# Editing a minibinder against HutD

The target is the HutD protein from Bacillota.

Target sequence: MIQYNSYSGTILSIEDILLDSRDTLGCSKLFTIEDNEKNIINFLVTPSTYFIDNTLAQEGDFVTGFYDRNAPVPLIYPPQFRALIMAVNLGDINITVDFFNRNLISSNGMLRLNIAPTTLIVLENGQYFYQNPENHNLIVLYGPTTRSIPAITTPYRIIVLCNQN

Starting binder sequence: GDPAIEAGGELMEATKRHFGVDEEELKRLLAANGNRIPARLSPRLDVEIILKPYEIRIIATLRPPQ

Predicted starting complex, target first:
């Protein structure tokens, strides 16, 4: 089960990355990201990176990337993360990627989901998910929350991750 | 915290310490040397230090113990 960390910032550059072959197609990209504290990190974007809504990214876009917190740590500066999930220009929409238990509470106990008939529930492939989203890793796109702990939200959309919990 | 962020920061600090410079001085040193300097920071740690338009990039190789 993947435990996700996230990093958000503005794309300063996108470059093709040549690992150990002549990859002239651009199938691997390195996104250089600057956060609001002027820290810089790099995201490695590969063919397996899931872009929410299949969105194109360019320099100047604000992104949130999600990576495996338990992945091996390379000896490189700035820090480099393999992007598993990428959200581009969400604006005021909040995003959480986490495991949600049988009570629809996130693993850190900070967010609880109130599913309404208006909540769109889909799989990574964009198809409807008709089962209960409890006990799954979820991408949750939401707006307002209550001011409680956990914060309660009626999300706009839930994307069920297929990477086994 | 995040181990990758901590490890990266330590690598930059070790590099600055090795050359006796701050980050701006390191940029000037790189620019004077073709934007790329190899260095051995310790008996077991080799780095390649690269000046990019938006960052200094440091790639380390850890030598195995003898």
């Amino acid at each position: 089960m993947i435990q996700y960390n996230s990093y958000s910032g503005t794309i300063l550059s996108i470059e093709d990355i040549l690992l150990d072959s002549r990859d002239t197609l651009g199938c691997s990209k390195l996104f250089t990201i600057e956060d609001n504290e002027k820290n810089i990190i790099n995201f490695l974007v590969t063919p397996s990176t899931y872009f929410i809504d299949n969105t194109l990214a360019q320099e100047g876009d604000f992104v949130t990337g999600f990576y495996d917190r338990n992945a091996p740590v390379p000896l490189i500066y700035p820090p480099q993360f393999r992007a598993l999930i990428m959200a581009v220009n969400l604006g005021d929409i909040n995003i959480t990627v986490d495991f949600f238990n049988r009570n629809l509470i996130s693993s850190n106990g900070m967010l609880r989901l109130n599913i309404a008939p208006t909540t769109l529930i889909v799989l990574e492939n964009g198809q409807y998910f008709y089962q209960n989203p409890e006990n799954h890793n979820l991408i949750v796109l939401y707006g307002p929350t209550t001011r409680s702990i956990p914060a309660i939200t009626t999300p706009y959309r839930i994307i069920v991750l297929c990477n086994q919990n | 915290g995040d181990p990758a962020i901590e490890a990266g920061g330590e690598l930059m600090e070790a590099t600055k310490r090795h050359f006796g410079v701050d980050e701006e001085e390191l940029k000037r040193l790189l620019a004077a040397n073709g934007n790329r300097i190899p260095a051995r920071l310790s008996p077991r740690l080799d780095v390649e230090i690269i000046l990019k338009p938006y960052e200094i990039r440091i790639i380390a190789t850890l030598r195995p113990p003898q």

All the structures here are computed, so read every effect on binding as a prediction rather than a measurement.

## 1. A60→L

What's the verdict on A60→L? Unfavorable, with far weaker predicted binding. A60, on the binder's third strand, rests against target L75, and their backbones share a hydrogen bond. With leucine, no reliable bound arrangement emerges, perhaps for lack of room. The starting design remains the current lead.

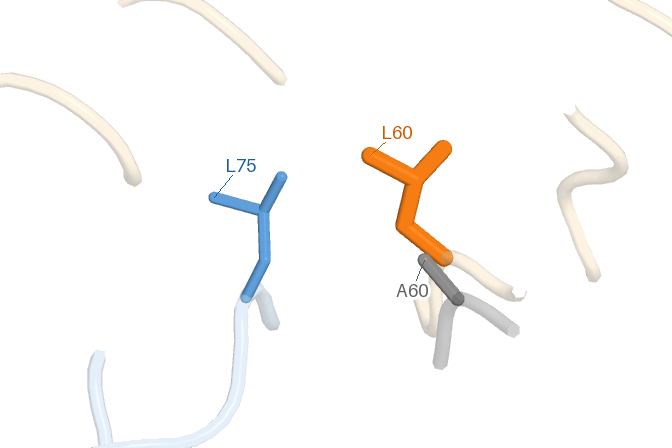
A60→L beside target L75, with the old side chain gray, the new one orange and the target blue. These views use one predicted model apiece and draw its polar contacts as dashes; a bond that most other predictions lack is treated as absent in the text.

## 2. L45→F

Would L45→F be a step backward? No, the prediction is more like standing still. On the binder's second strand, leucine only grazes target L75. The larger phenylalanine makes fuller contact to no evident benefit, so L45 stays.

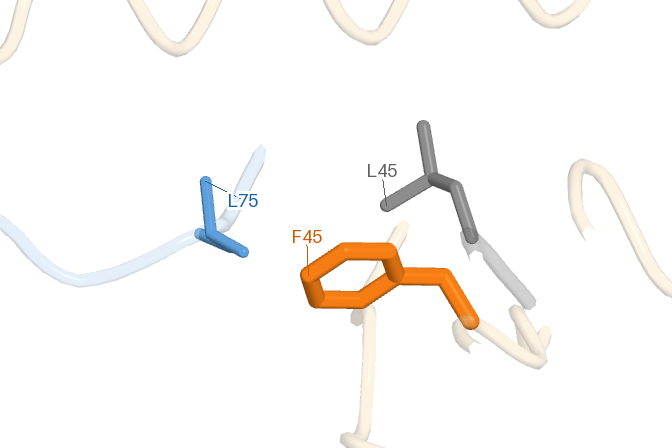
L45→F beside target L75.

## 3. A4→Y

Could A4→Y give the binder a tighter hold? No, the modeled hold stays similar. In the binder's first helix, alanine meets target V73 and F81. Tyrosine also reaches target Y67, P74 and Q80, and binder P3 picks up V73. However, binder D2 loses F81, which may offset the gains. A4 stays.

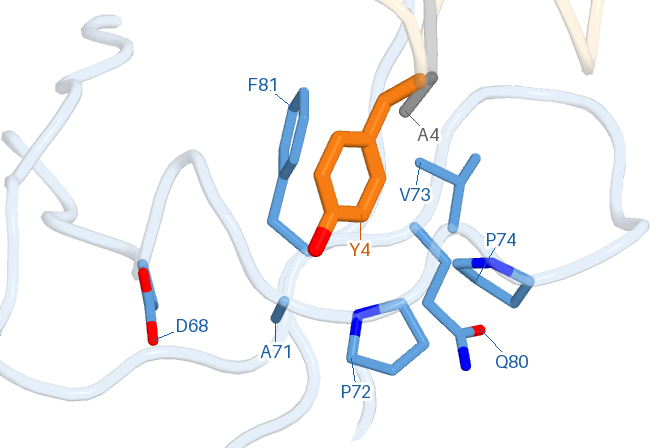
A4→Y among target residues including V73, P74, Q80 and F81.

## 4. Y54→R

Is it fair to call the Y54→R mutant a better binder than the current lead? No, it's predicted to be about equal. The binder's loop tyrosine lies against target L12 and S13. Arginine keeps only L12, possibly through the hydrocarbon part of its side chain. The edit is dropped.

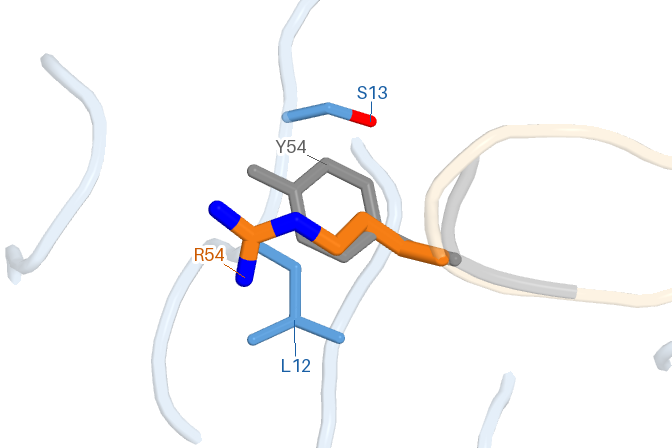
Y54→R beside target L12 and S13.

## 5. Y54→T

Would Y54→T change how well the binder holds the target? Essentially no, by prediction. The short threonine only skims target L12, S13 and T32, and binder E55 loses its hydrogen bond to target N42. The contacts don't explain why these losses cost so little. Y54 stays.

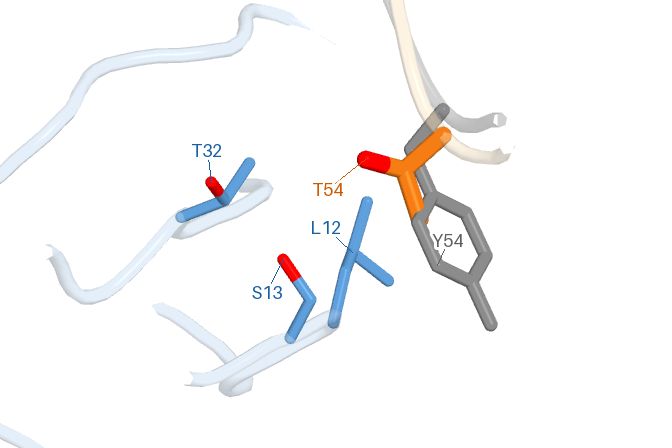
Y54→T with target L12, S13 and T32.

## 6. I58→Y

Would you expect I58→Y to loosen the hold? Yes, the predicted hold loosens. On the binder's third strand, I58 sits against target Y77 and forms a backbone hydrogen bond with it. The mutant cannot be placed with confidence, suggesting that a bulky ring disturbs this pairing. I58 stays.

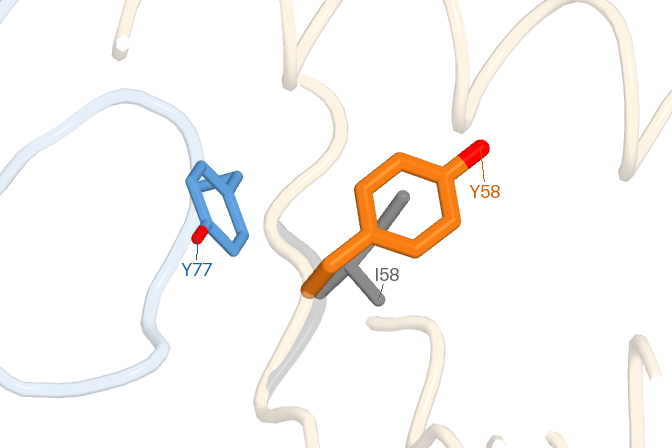
I58→Y beside target Y77.

## 7. M12→F

How does M12→F fare? Poorly, with much weaker computed binding. Methionine reaches from the binder's first helix to target Y77, while the mutant has no dependable docking position. A flexible chain may fit where a rigid ring cannot. M12 stays.

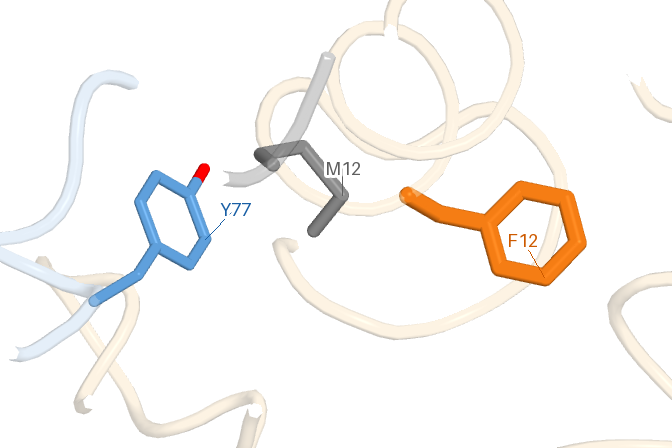
M12→F beside target Y77, with the mutant laid onto the earlier design's pose.

## 8. E55→Q

Would E55→Q set the binder back? No, it's a predicted step forward. On the binder's third strand, glutamine keeps glutamate's hydrogen bond to target N42 and contact with P78, and adds a hydrogen bond to T32. Its amide can donate hydrogen bonds as well as accept them, which may explain the gain.

Nearby, binder R57 trades a salt bridge with target E15 for a hydrogen bond to Q80, and binder I59 loses contact with target I76. This mutant becomes the current lead.

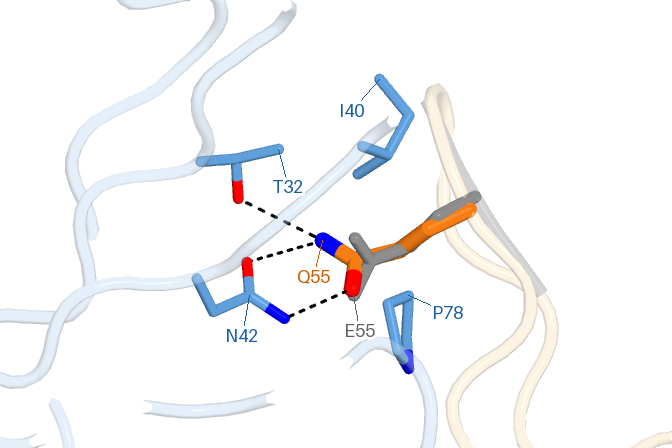
E55→Q with target T32, I40, N42 and P78.

## 9. I5→R

Could I5→R tighten the binder's grip? No, the computed grip is much the same. From the binder's first helix, arginine preserves isoleucine's contact with target P79 and extends to Y7. The extra reach appears to add little, and I5 stays.

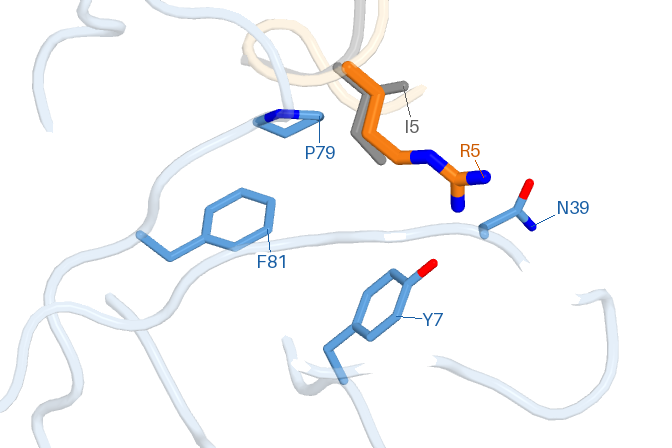
I5→R with target Y7, N39, P79 and F81.

## 10. D2→M

Would you agree that the D2→M mutant beats the current lead? The prediction disagrees: it binds worse. In the binder's opening loop, D2 hydrogen-bonds to target Y67 and touches both Y67 and F81. Methionine finds no lasting contact. Binder R57 and I59 gain contacts with target L30 and I76 respectively, but these apparently cannot make up the loss. D2 stays.

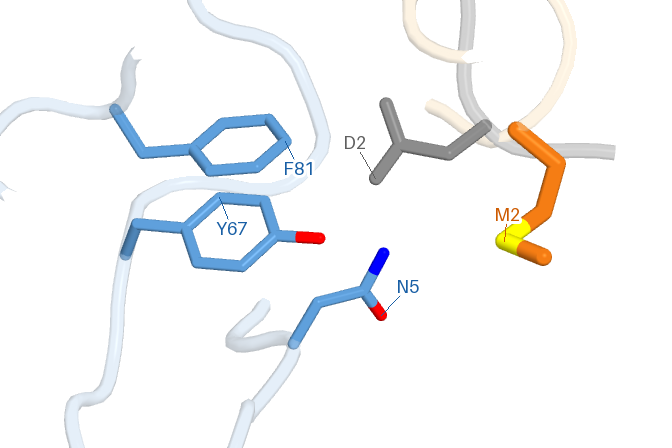
D2→M with target N5, Y67 and F81.

## 11. I56→R

Would the I56→R mutant bind any differently from the current lead? Yes, far more weakly in the prediction. I56, on the binder's third strand, only brushes target Y77 and P78, yet arginine leaves the binder's placement uncertain. Such light contacts don't explain the drop; isoleucine may instead support the binder's own fold. I56 stays.

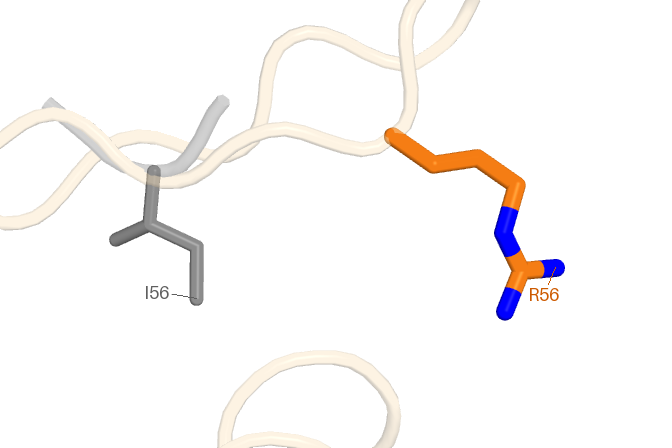
I56→R laid onto the earlier design's pose, with no target residue close enough to draw.

## 12. Y54→R

With Q55 now in the binder, would you expect Y54→R to loosen the hold? Yes, the modeled hold loosens. Tyrosine's contacts with target L12 and S13 give way to glancing ones with L12 and I40. Target E15 loses a salt bridge with binder K52 and gains one with R57, while binder L11 and I59 pick up target L75 and I76 respectively.

The same edit is neutral in the starting design, so its effect seems to depend on its neighbors. Y54 stays.

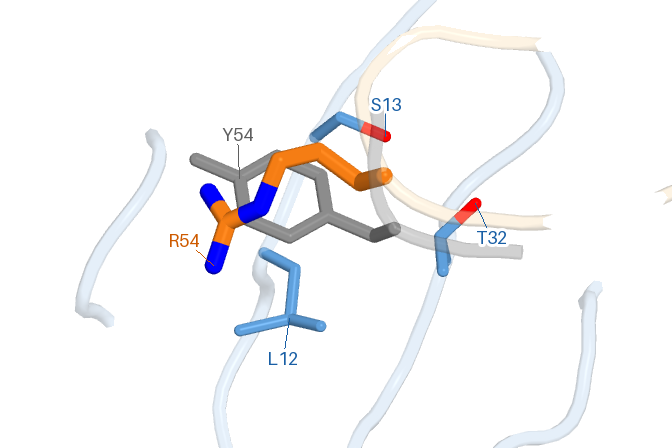
Y54→R with target L12, S13 and T32.

## 13. L62→Q

What's the verdict on L62→Q? Neutral, with predicted binding about unchanged. Both side chains lean on target L75 from the binder's third strand, so this spot appears to tolerate a polar tip. L62 stays.

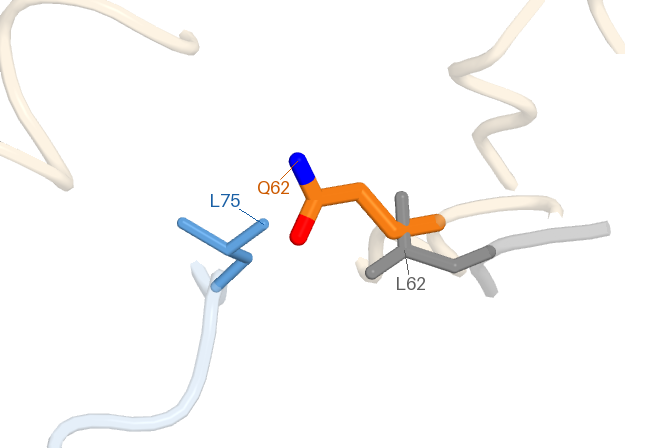
L62→Q beside target L75.

## 14. A60→G

Would A60→G be a step backward? No, computed binding takes a step forward. Glycine gives up alanine's side-chain contact with target L75 but keeps the backbone hydrogen bond, and binder L11 now reaches L75. Together with leucine's poor showing here, this suggests a cramped spot where less bulk lets the surfaces settle together. G60 joins the current lead.

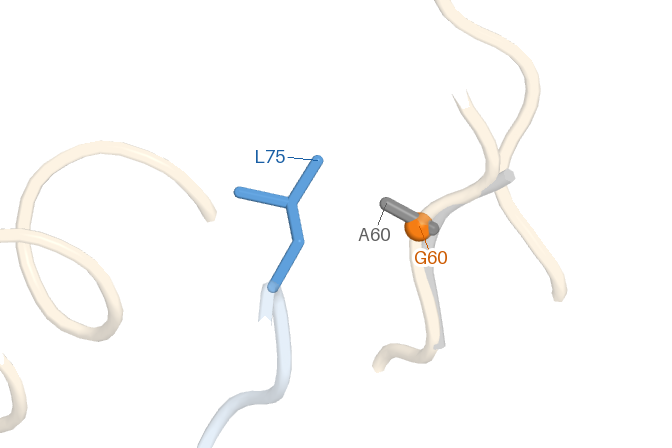
A60→G beside target L75.

## 15. D2→A

Could D2→A give a tighter hold? No, the predicted hold is looser. Alanine loses the binder loop's hydrogen bond to target Y67 and its contact with F81, making no consistent contact of its own, although binder L11 gains target Y77. With both alanine and methionine falling short, aspartate's hydrogen bond probably matters. D2 stays.

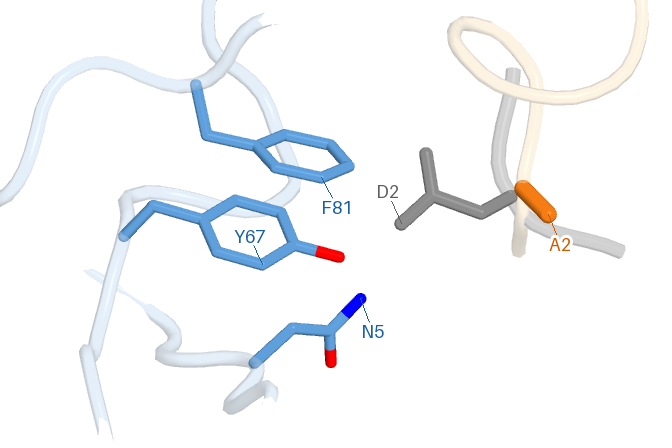
D2→A with target N5, Y67 and F81.

## 16. G8→A

Is it fair to say the G8→A mutant outdoes the current lead? Yes, it's predicted to bind better. In the binder's first helix, glycine scarcely reaches target I76 and Y77, whereas alanine nestles against Y77 and P79. The methyl group plausibly fills a small nonpolar gap, and may also steady the helix. A8 is carried forward.

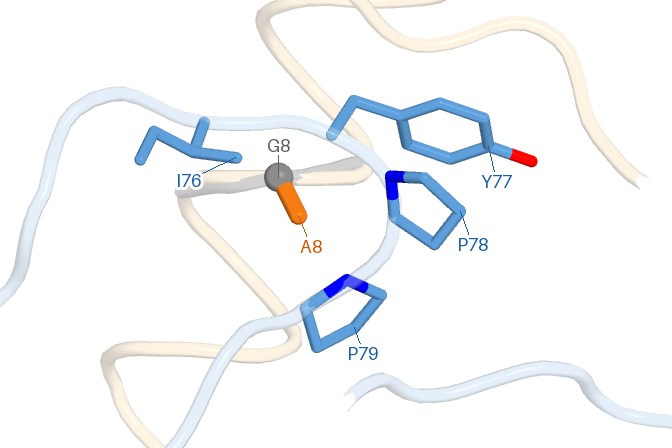
G8→A with target I76, Y77, P78 and P79.

## 17. I5→V

Would I5→V make any difference to binding? Essentially none is predicted. Binder I5 now touches target P79 and F81, and the shorter valine keeps only P79. Isoleucine, arginine and valine all reach that proline, which may be enough at this helix position. I5 stays.

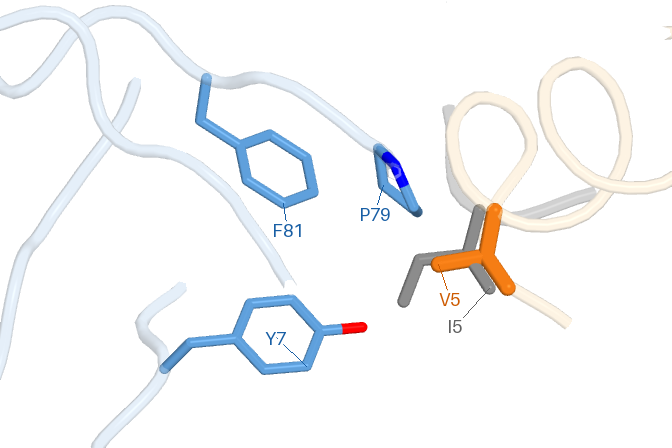
I5→V with target Y7, P79 and F81.

## 18. R57→L

Would you expect R57→L to weaken the grip? No, the modeled grip is about the same. On the binder's third strand, arginine's hydrogen bond to target Q80 disappears, while the new leucine and binder I59 both meet target I76. Nonpolar contact may compensate for the lost bond. R57 stays.

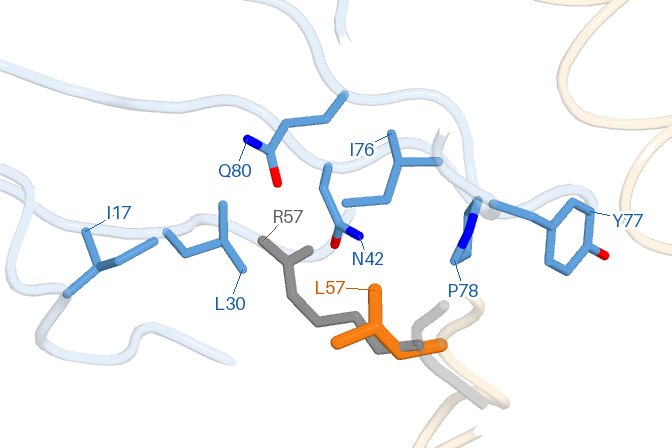
R57→L among target residues including L30, I76 and Q80.

## What HutD wants from a binder

The best design carries E55→Q, A60→G and G8→A. It is predicted to bind far better than the starting design, with a confidently modeled interface.

Final binder sequence: GDPAIEAAGELMEATKRHFGVDEEELKRLLAANGNRIPARLSPRLDVEIILKPYQIRIIGTLRPPQ

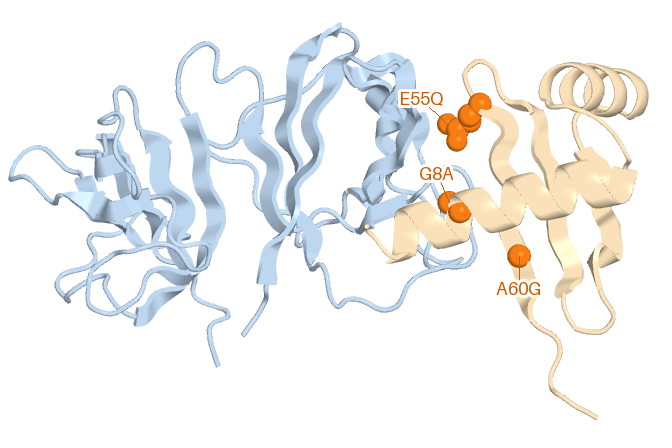
The final complex, with the target pale blue, the binder pale orange and the side chains that differ from the start as orange spheres.

The predictions favor a close fit around the target's largely nonpolar loop from V73 to P79. Binder I58 and G60 form backbone hydrogen bonds with target Y77 and L75, and glycine does best of the residues tried at position 60. The binder's first helix covers the same loop and nearby F81, using A4, I5, A8, L11 and M12, with alanine preferred over glycine at position 8.

Around that core, the predictions favor particular polar partners: aspartate at binder position 2 for target Y67, and glutamine at 55 for target T32 and N42. Alongside Q55, tyrosine is preferred over arginine at 54, where it meets target L12 and S13 while binder K52 pairs with target E15.

Binder positions 4, 5, 45, 57 and 62 tolerate the replacements tried, but added contact there brings no clear predicted gain. The edits to avoid are nonpolar replacements for D2, arginine at 56, and extra bulk against the target loop, namely leucine at 60, phenylalanine at 12 or tyrosine at 58.